Interviewer: The target is endoribonuclease YbeY from an Acidobacteriota bacterium: MINVEVTGPAVPRFPRREIGDFVRAVLQWSGGRSRPPVSRKRSAAEAAAAPQVDEVSIAFVDDASMRSLNKKFRGKNKTTDVLTFPGEAPFLGDIVISLDQARRQARDERHSLATEVRYLILHGILHALGFDHETDDGEMNALEMKMRAKVGLR

The starting minibinder is: MKKKKLSEEEKEELIEDYQEARKELLKKIRKIEKSGGDSSKAILLILMKLLEIRKAFANLLAYYEYQ

Here is the predicted structure of the unmutated complex.
């Protein structure tokens, strides 16, 4: 079982147990679709061994904390919705989400905060698996839409 | 000058040390969260350290694999 470490403020109607279950569901459905980082290709044997994820961390923060993190690790003195820090097997990585930004995006998209957090977690997991929608040809977006359907997000 | 390639055993030891360091930092965050009050700055500092050790660990592995 994948260990999902969750820190930060509670997300209304999305308790940590359910966050863990959602992350595990996303990783289960993504298991055959891992894409290596751009700078490195995996052998067919490594890809066939499937992703070796034993642990992932989700941290919820406010905008001030996200600005500090974004400045320290990306050189950008501004908030953002998600920062992903990919790890080495068996660690997927650390996914940091601003609840302040998630609240604004949930209002703009006219869905619940819990739904927006699910979208941001899914997006962060795909980045941690090595997908990058800025340099692919739509592959990440297509996978994201497919996985939304499989985990009950529309 | 010769660069030592990391053995599988040495790599496993680094992974274990990193796992232990992560667990310790996550425990500290949880203790602060349970103590109540406004602890967001203290938690941010620990989170930064957790992310720093991840970056240091990734760099260390990359250095040994490519040297």
């Amino acid at each position: 079982m994948i260990n999902v470490e969750v820190t930060g403020p509670a997300v209304p109607r999305f308790p940590r147990r359910e966050i863990g279950d959602f992350v595990r569901a996303v990783l289960q459905w993504s298991g055959g679709r891992s894409r290596p980082p751009v700078s490195r290709k995996r052998s067919a044997a490594e890809a066939a061994a499937a992703p070796q994820v034993d642990e992932v961390s989700i941290a919820f923060v406010d905008d001030a904390s996200m600005r500090s993190l974004n400045k320290k690790f990306r050189g950008k003195n501004k908030t953002t919705d998600v920062l992903t820090f990919p790890g080495e097997a068996p660690f997927l990585g650390d996914i940091v989400i601003s609840l302040d930004q998630a609240r604004r995006q949930a209002r703009d998209e006219r869905h619940s905060l819990a739904t927006e957090v699910r979208y941001l977690i899914l997006h962060g997991i795909l980045h941690a698996l090595g997908f990058d929608h800025e340099t692919d040809d739509g592959e990440m977006n297509a996978l994201e839409m497919k996985m939304r359907a499989k985990v009950g997000l529309r | 000058m010769k660069k030592k390639k990391l053995s599988e055993e040495e790599k496993e030891e680094l992974i274990e040390d990193y796992q232990e360091a992560r667990k310790e930092l996550l425990k500290k965050i949880r203790k602060i969260e349970k103590s109540g009050g406004d602890s967001s700055k203290a938690i941010l500092l620990i989170l930064m350290k957790l992310l720093e050790i991840r970056k240091a660990f990734a760099n260390l592995l990359a250095y040994y694999e490519y040297q």

All structures and binding outcomes here are computed rather than measured.

Does changing the binder's Arg22 to Lys, Arg30 to Lys and Glu33 to Ile sacrifice binding strength?

Designer: Yes, predicted strength falls sharply, so the starting design remains the baseline. There, Arg22 forms salt bridges with target Glu55 and Asp94, Arg30 with target Glu5, and Glu33 with target Arg16. Isoleucine cannot form a salt bridge, and lysine may lack arginine's reach, but the variant has no reliable placement to confirm either explanation.

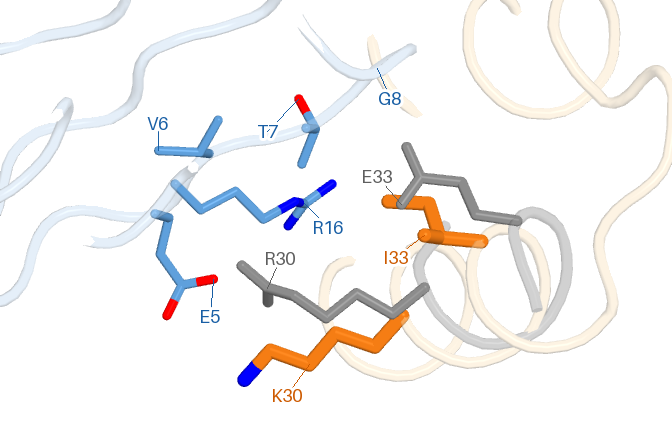
Binder Glu33 to Ile and Arg30 to Lys, with old side chains gray, new ones orange, and target Glu5, Gly8 and Arg16 blue. Each close-up shows one of several predicted models, with close polar atoms joined by dashes; some don't hold up in repeat predictions, and the text doesn't count them.

Interviewer: What would you anticipate from Arg22 to Leu, Leu44 to Phe and Leu50 to Gly in the binder?

Designer: A large decline in predicted binding. Arg22's charge disappears, phenylalanine may crowd the spot where Leu44 meets target Ser65 and Leu69, and glycine may loosen the binder's second helix. The docking is uncertain, and no single replacement can be blamed.

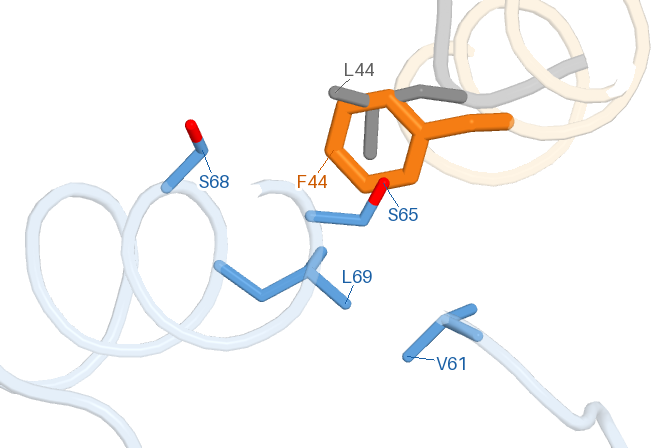
Binder Leu44 to Phe, with target Val61, Ser65, Ser68 and Leu69.

Interviewer: Relative to the baseline, is the design with Met48 to Thr and Ala58 to Ser tighter or looser?

Designer: Tighter, by prediction, and it becomes the baseline. In the second helix, Met48 lies against target Ser68, Leu69 and Lys72, whereas Thr48 meets target Lys72 and Phe73. Binder Leu51 now reaches target Leu69, perhaps because threonine leaves room, and binder Arg54 settles against target Asp94. Ser58 only grazes target Pro86, though its share of the gain is unknown.

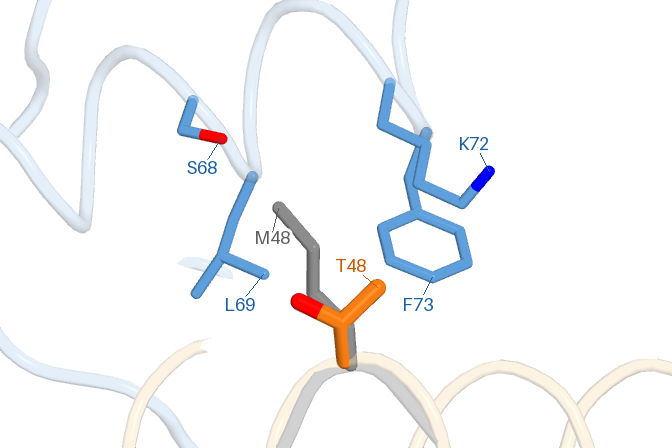
Binder Met48 to Thr, with target Ser68, Leu69, Lys72 and Phe73.

Interviewer: Give a verdict on binder Glu52 to Asn with Glu65 to Lys: tighter, looser or the same?

Designer: Much looser, as modelled. Neutral Asn52 still touches target Phe73 but gives up the salt bridge to target Lys72, a plausible cost. Binder Tyr18 and Gln19 also leave target Phe91. Position 65 has no lasting contact in either form.

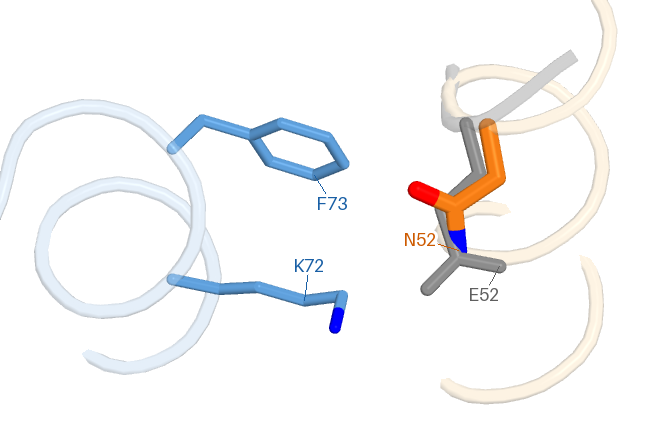
Binder Glu52 to Asn, with target Lys72 and Phe73.

Interviewer: Tell me whether Leu47 to Ala with Glu65 to His affects how the binder binds.

Designer: It seems to: predicted binding weakens greatly. Leu47 rests on target Ala59, and such a small partner may need a longer side chain to reach it. Glu65 makes no consistent contact, but with the variant's placement unresolved, the cause stays uncertain.

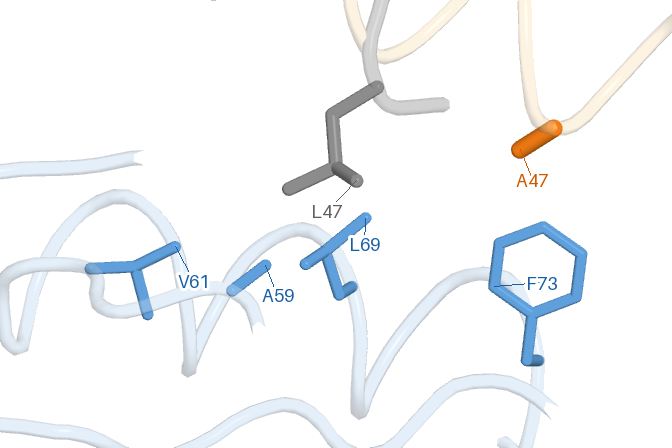
Binder Leu47 to Ala, overlaid on the earlier design's pose, with target Ala59, Val61, Leu69 and Phe73.

Interviewer: Does binder Lys11 to Glu with Leu44 to Gly sacrifice strength?

Designer: Yes, a great deal in the prediction, which yields no trustworthy arrangement. Lys11 has no regular target partner. Glycine removes the side chain covering target Ser65 and Leu69, and may also destabilize the helix.

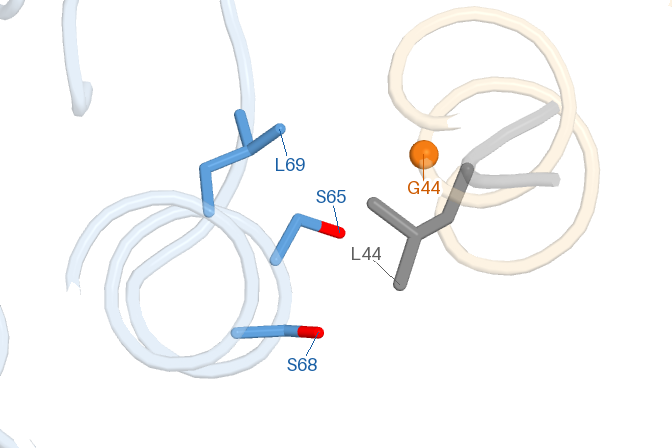
Binder Leu44 to Gly, with target Ser65, Ser68 and Leu69.

Interviewer: What would you expect from binder Leu26 to Lys, Lys55 to Leu and Tyr66 to Gln?

Designer: A steep decline in computed binding. Position 26 trades packing against target Glu5 for a salt bridge with target Glu55, Leu55 picks up target Phe73, and position 66 stays unengaged. Meanwhile, binder Tyr18 loses target Phe91, and binder Arg54 stops packing against target Gly93 and Asp94. The new contacts apparently fail to repay those losses.

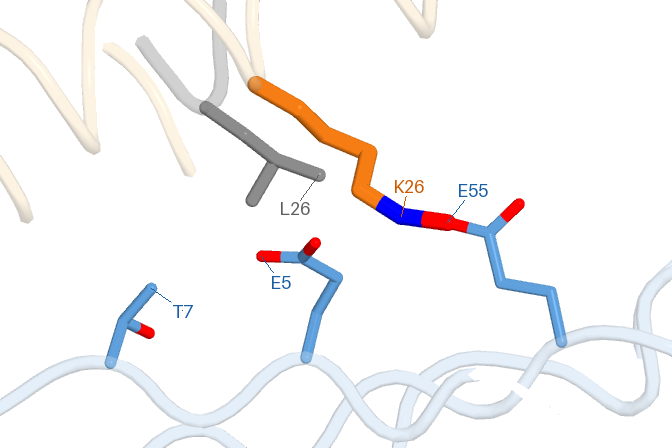
Binder Leu26 to Lys, with target Glu5, Thr7 and Glu55.

Interviewer: Is the design with Arg30 to Lys, Leu44 to Val and Lys55 to Ala tighter or looser than the baseline?

Designer: Far looser, by prediction. Lys30 keeps the salt bridge to target Glu5 but loses arginine's hydrogen bond to the target's Val6 backbone. Val44 retains leucine's partners, and position 55 remains free. The binder shifts, taking Leu47 off target Ala59 and Leu51 off target Leu69, so modest replacements together seem able to unseat the hydrophobic face.

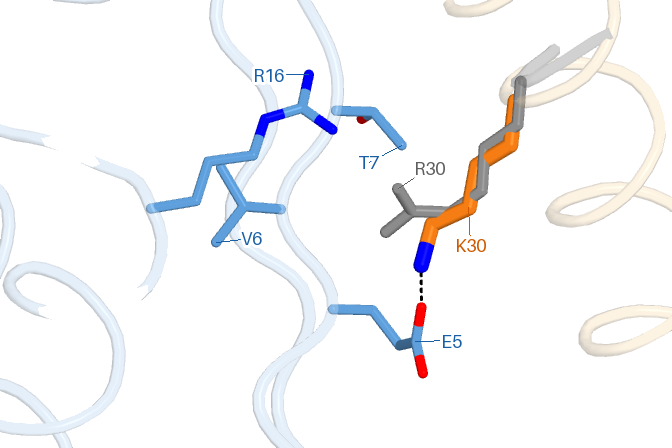
Binder Arg30 to Lys, with target Glu5, Val6, Thr7 and Arg16.

Interviewer: What is your verdict on binder Gln19 to Arg, Arg54 to Ile and Leu61 to Met?

Designer: Tighter, as modelled, and all three enter the baseline. Where Gln19 leans on target Phe91, Arg19 pairs with target Asp54 and Glu55, although binder Arg22 loses its bridge to the latter. Ile54 gives up the salt bridge with target Asp94 but lies along target Phe85, Pro86 and Phe91, which probably suit a nonpolar side chain. Met61 keeps the contact with target Glu88. The gain belongs to the combination.

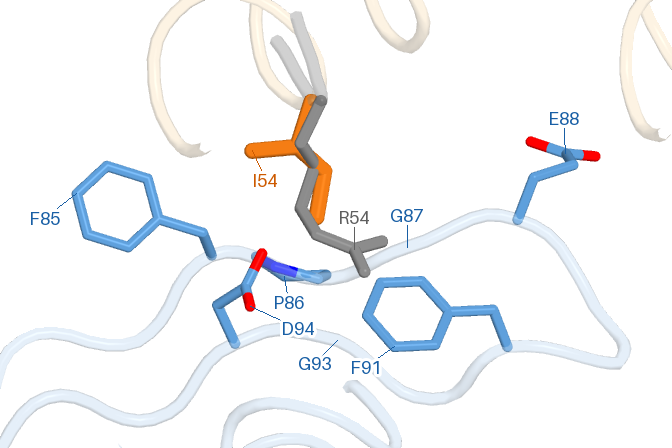
Binder Arg54 to Ile, with target Phe85, Pro86, Phe91 and Asp94.

Interviewer: Tell me whether binder Arg19 to Lys, Arg22 to Lys and Leu47 to Phe affect binding.

Designer: They seem to: predicted binding is much weaker, with no dependable docking. The lysines keep their positive charge but may not reproduce the arginines' geometry at target Asp54, Glu55 and Asp94. Phenylalanine may also be too bulky over target Ala59.

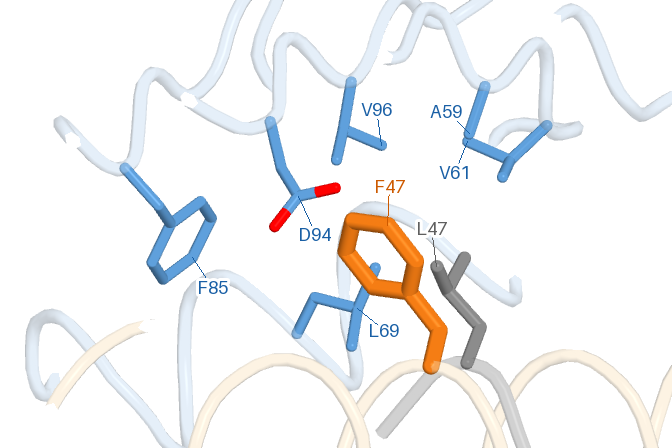
Binder Leu47 to Phe, overlaid on the earlier design's pose, with target Ala59, Val61, Leu69 and Val96.

Interviewer: Do binder Arg19 to Asn, Ile29 to Phe and Arg30 to Glu cost binding strength?

Designer: Yes, the computed loss is large. Asn19 cannot keep the salt bridges to target Asp54 and Glu55, Glu30 could repel target Glu5, and Phe29 adds bulk where isoleucine meets target Thr7. These are inferences from the baseline, since the variant's position is unclear.

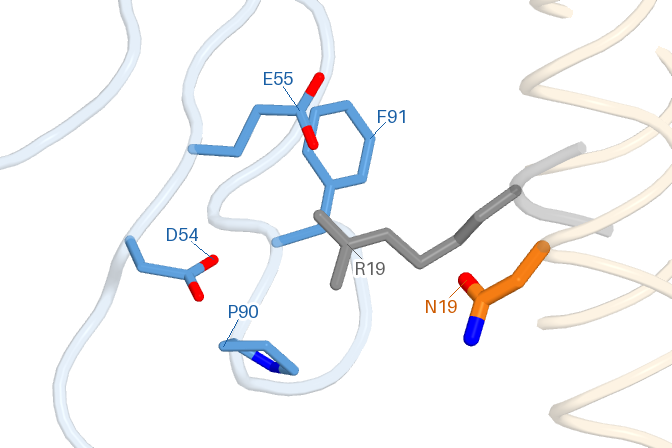
Binder Arg19 to Asn, with target Asp54, Glu55, Pro90 and Phe91.

Interviewer: What would you anticipate from binder Leu51 to Met, Glu52 to Arg and Ile54 to Val?

Designer: A severe predicted decline, without a credible bound arrangement. Leu51 nestles among target Leu69, Phe73, Phe85 and Val96, where methionine may fit less well. Arg52 would face the like charge of target Lys72, and valine offers less surface to target Phe85 and Phe91.

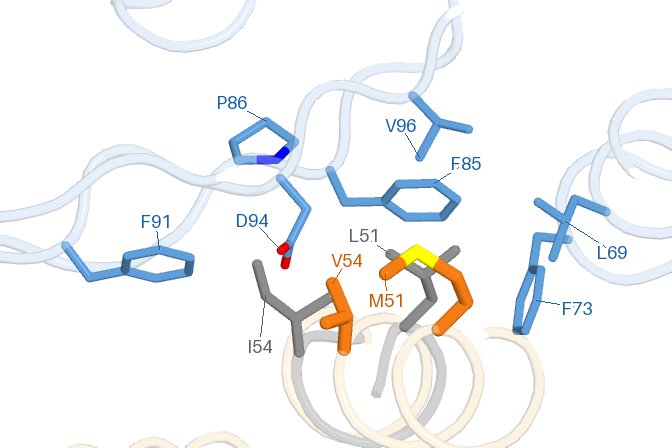
Binder Leu51 to Met and Ile54 to Val, with target Leu69, Phe73, Phe85, Phe91 and Val96.

Interviewer: Against the baseline, is the design with Lys41 to Asp and Lys55 to Gln tighter or looser?

Designer: Neither; predicted affinity is about equal, so the baseline stays. Position 41 has no stable partner either way. Gln55 only brushes target Phe73 and Phe85, which Lys55 lies against. That packing may be dispensable, or offset by gains such as binder Ser58's hydrogen bond to the target's Pro86 backbone.

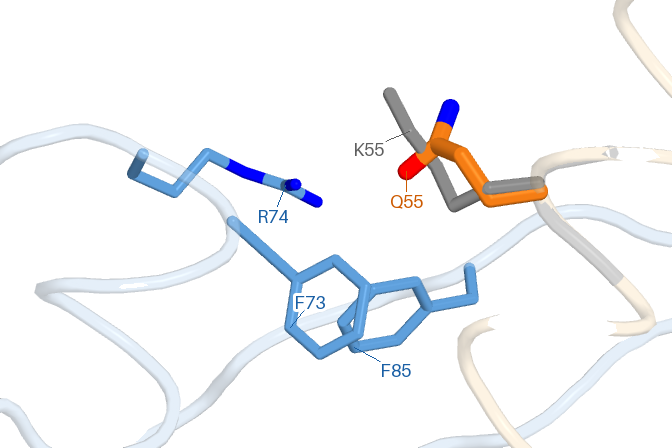
Binder Lys55 to Gln, with target Phe73, Arg74 and Phe85.

Interviewer: Give a verdict on binder Arg22 to Leu with Leu50 to Arg.

Designer: Much tighter in the prediction, making this the baseline. Leu22 keeps the contact with target Phe91 but drops the salt bridge to target Asp94. Arg50 takes over that bridge from the second helix, where Leu50 hardly reaches the aspartate. Binder Tyr18 also gains a hydrogen bond to the target's Glu88 backbone. Leu22 fares badly alongside Phe44 and Gly50, so its value probably depends on context, such as Asp94 having another partner.

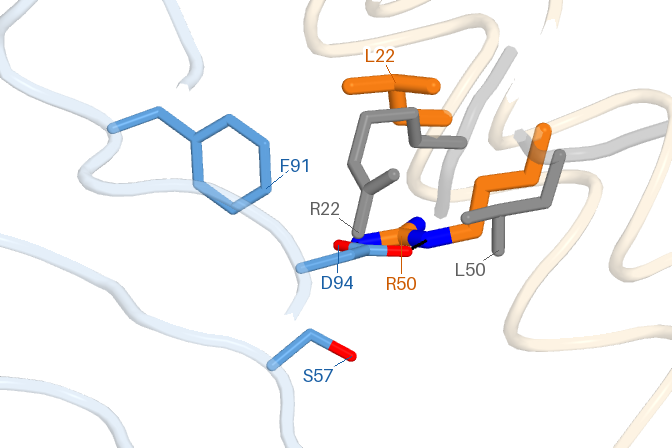
Binder Arg22 to Leu and Leu50 to Arg, with target Ser57, Phe91 and Asp94.

Interviewer: Tell me whether binder Glu13 to Gln with Ser40 to Lys affects binding.

Designer: It doesn't appear to in the prediction, and neither is kept. Position 13 stays unengaged. Unlike serine, Lys40 reaches target Asp62 and forms a salt bridge, while binder Tyr18 loses its packing against target Glu88. An added charge pair need not bring a net gain.

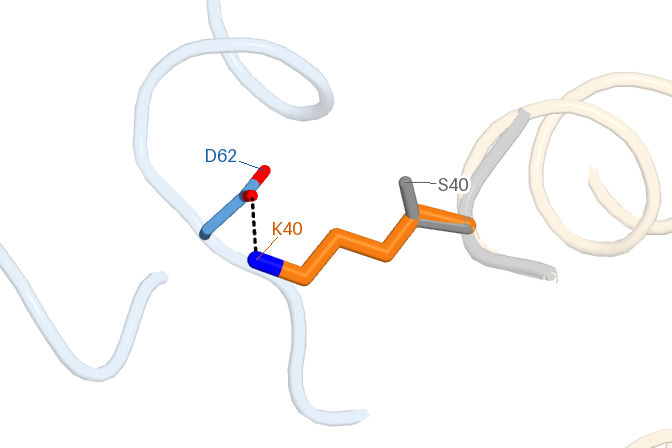
Binder Ser40 to Lys, with target Asp62.

Interviewer: Does binder Ile15 to Val with Gly36 to Ala sacrifice strength?

Designer: Yes, predicted strength drops heavily, and the binder cannot be placed reliably. The contacts don't explain it: Ile15 merely skims target Ala89, and Gly36 sits in a loop with no persistent target contact. That loop may need glycine's backbone freedom.

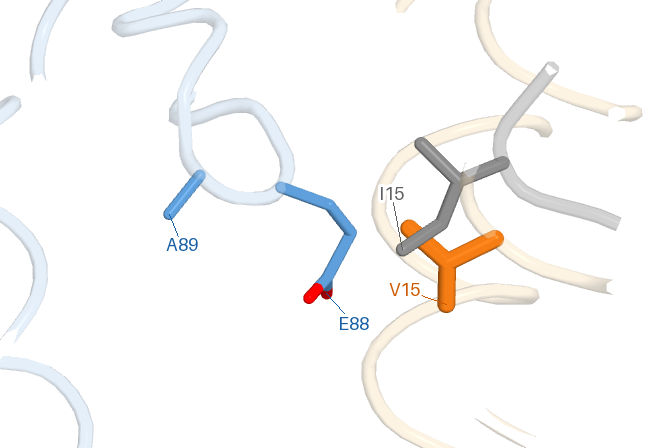
Binder Ile15 to Val, overlaid on the earlier design's pose, with target Glu88 and Ala89.

Interviewer: Which design is best overall?

Designer: The one carrying Gln19 to Arg, Arg22 to Leu, Met48 to Thr, Leu50 to Arg, Arg54 to Ile, Ala58 to Ser and Leu61 to Met. Its interface is modelled with confidence, and it is predicted to bind far better than the start: MKKKKLSEEEKEELIEDYREALKELLKKIRKIEKSGGDSSKAILLILTKRLEIIKAFSNLMAYYEYQ

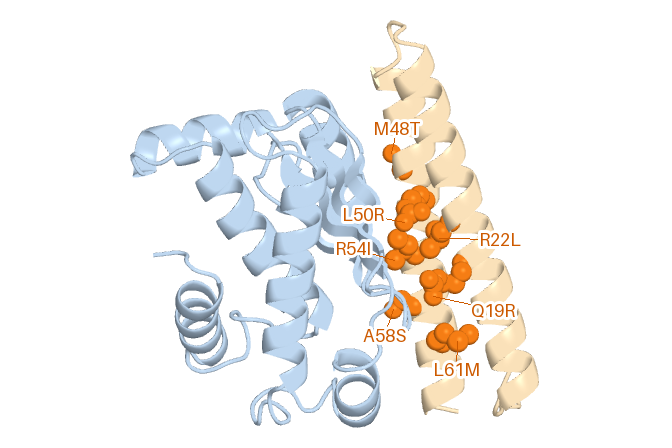
The final complex, with the target pale blue, the binder pale orange and side chains that differ from the start as orange spheres.

Interviewer: What does this target want from a binder?

Designer: The predictions favor medium-sized nonpolar side chains on the packing face: binder Leu44, Leu47 and Leu51 over the target's Ala59, Leu69 and Phe73 region, Ile54 against target Phe85, and Tyr18 and Leu22 against target Phe91. Compact Thr48 fits beside target Lys72 and Phe73.

They also favor complementary charges: binder Arg19 for target Asp54 and Glu55, Arg30 for target Glu5, Arg50 for target Asp94, and Glu52 for target Lys72.

They disfavor designs that resize binder Leu44 or Leu47, swap interface arginines for lysine, put glycine in the second helix, or remove a paired charge without supplying another. Because the replacements come in groups, these cautions apply most firmly to the combinations.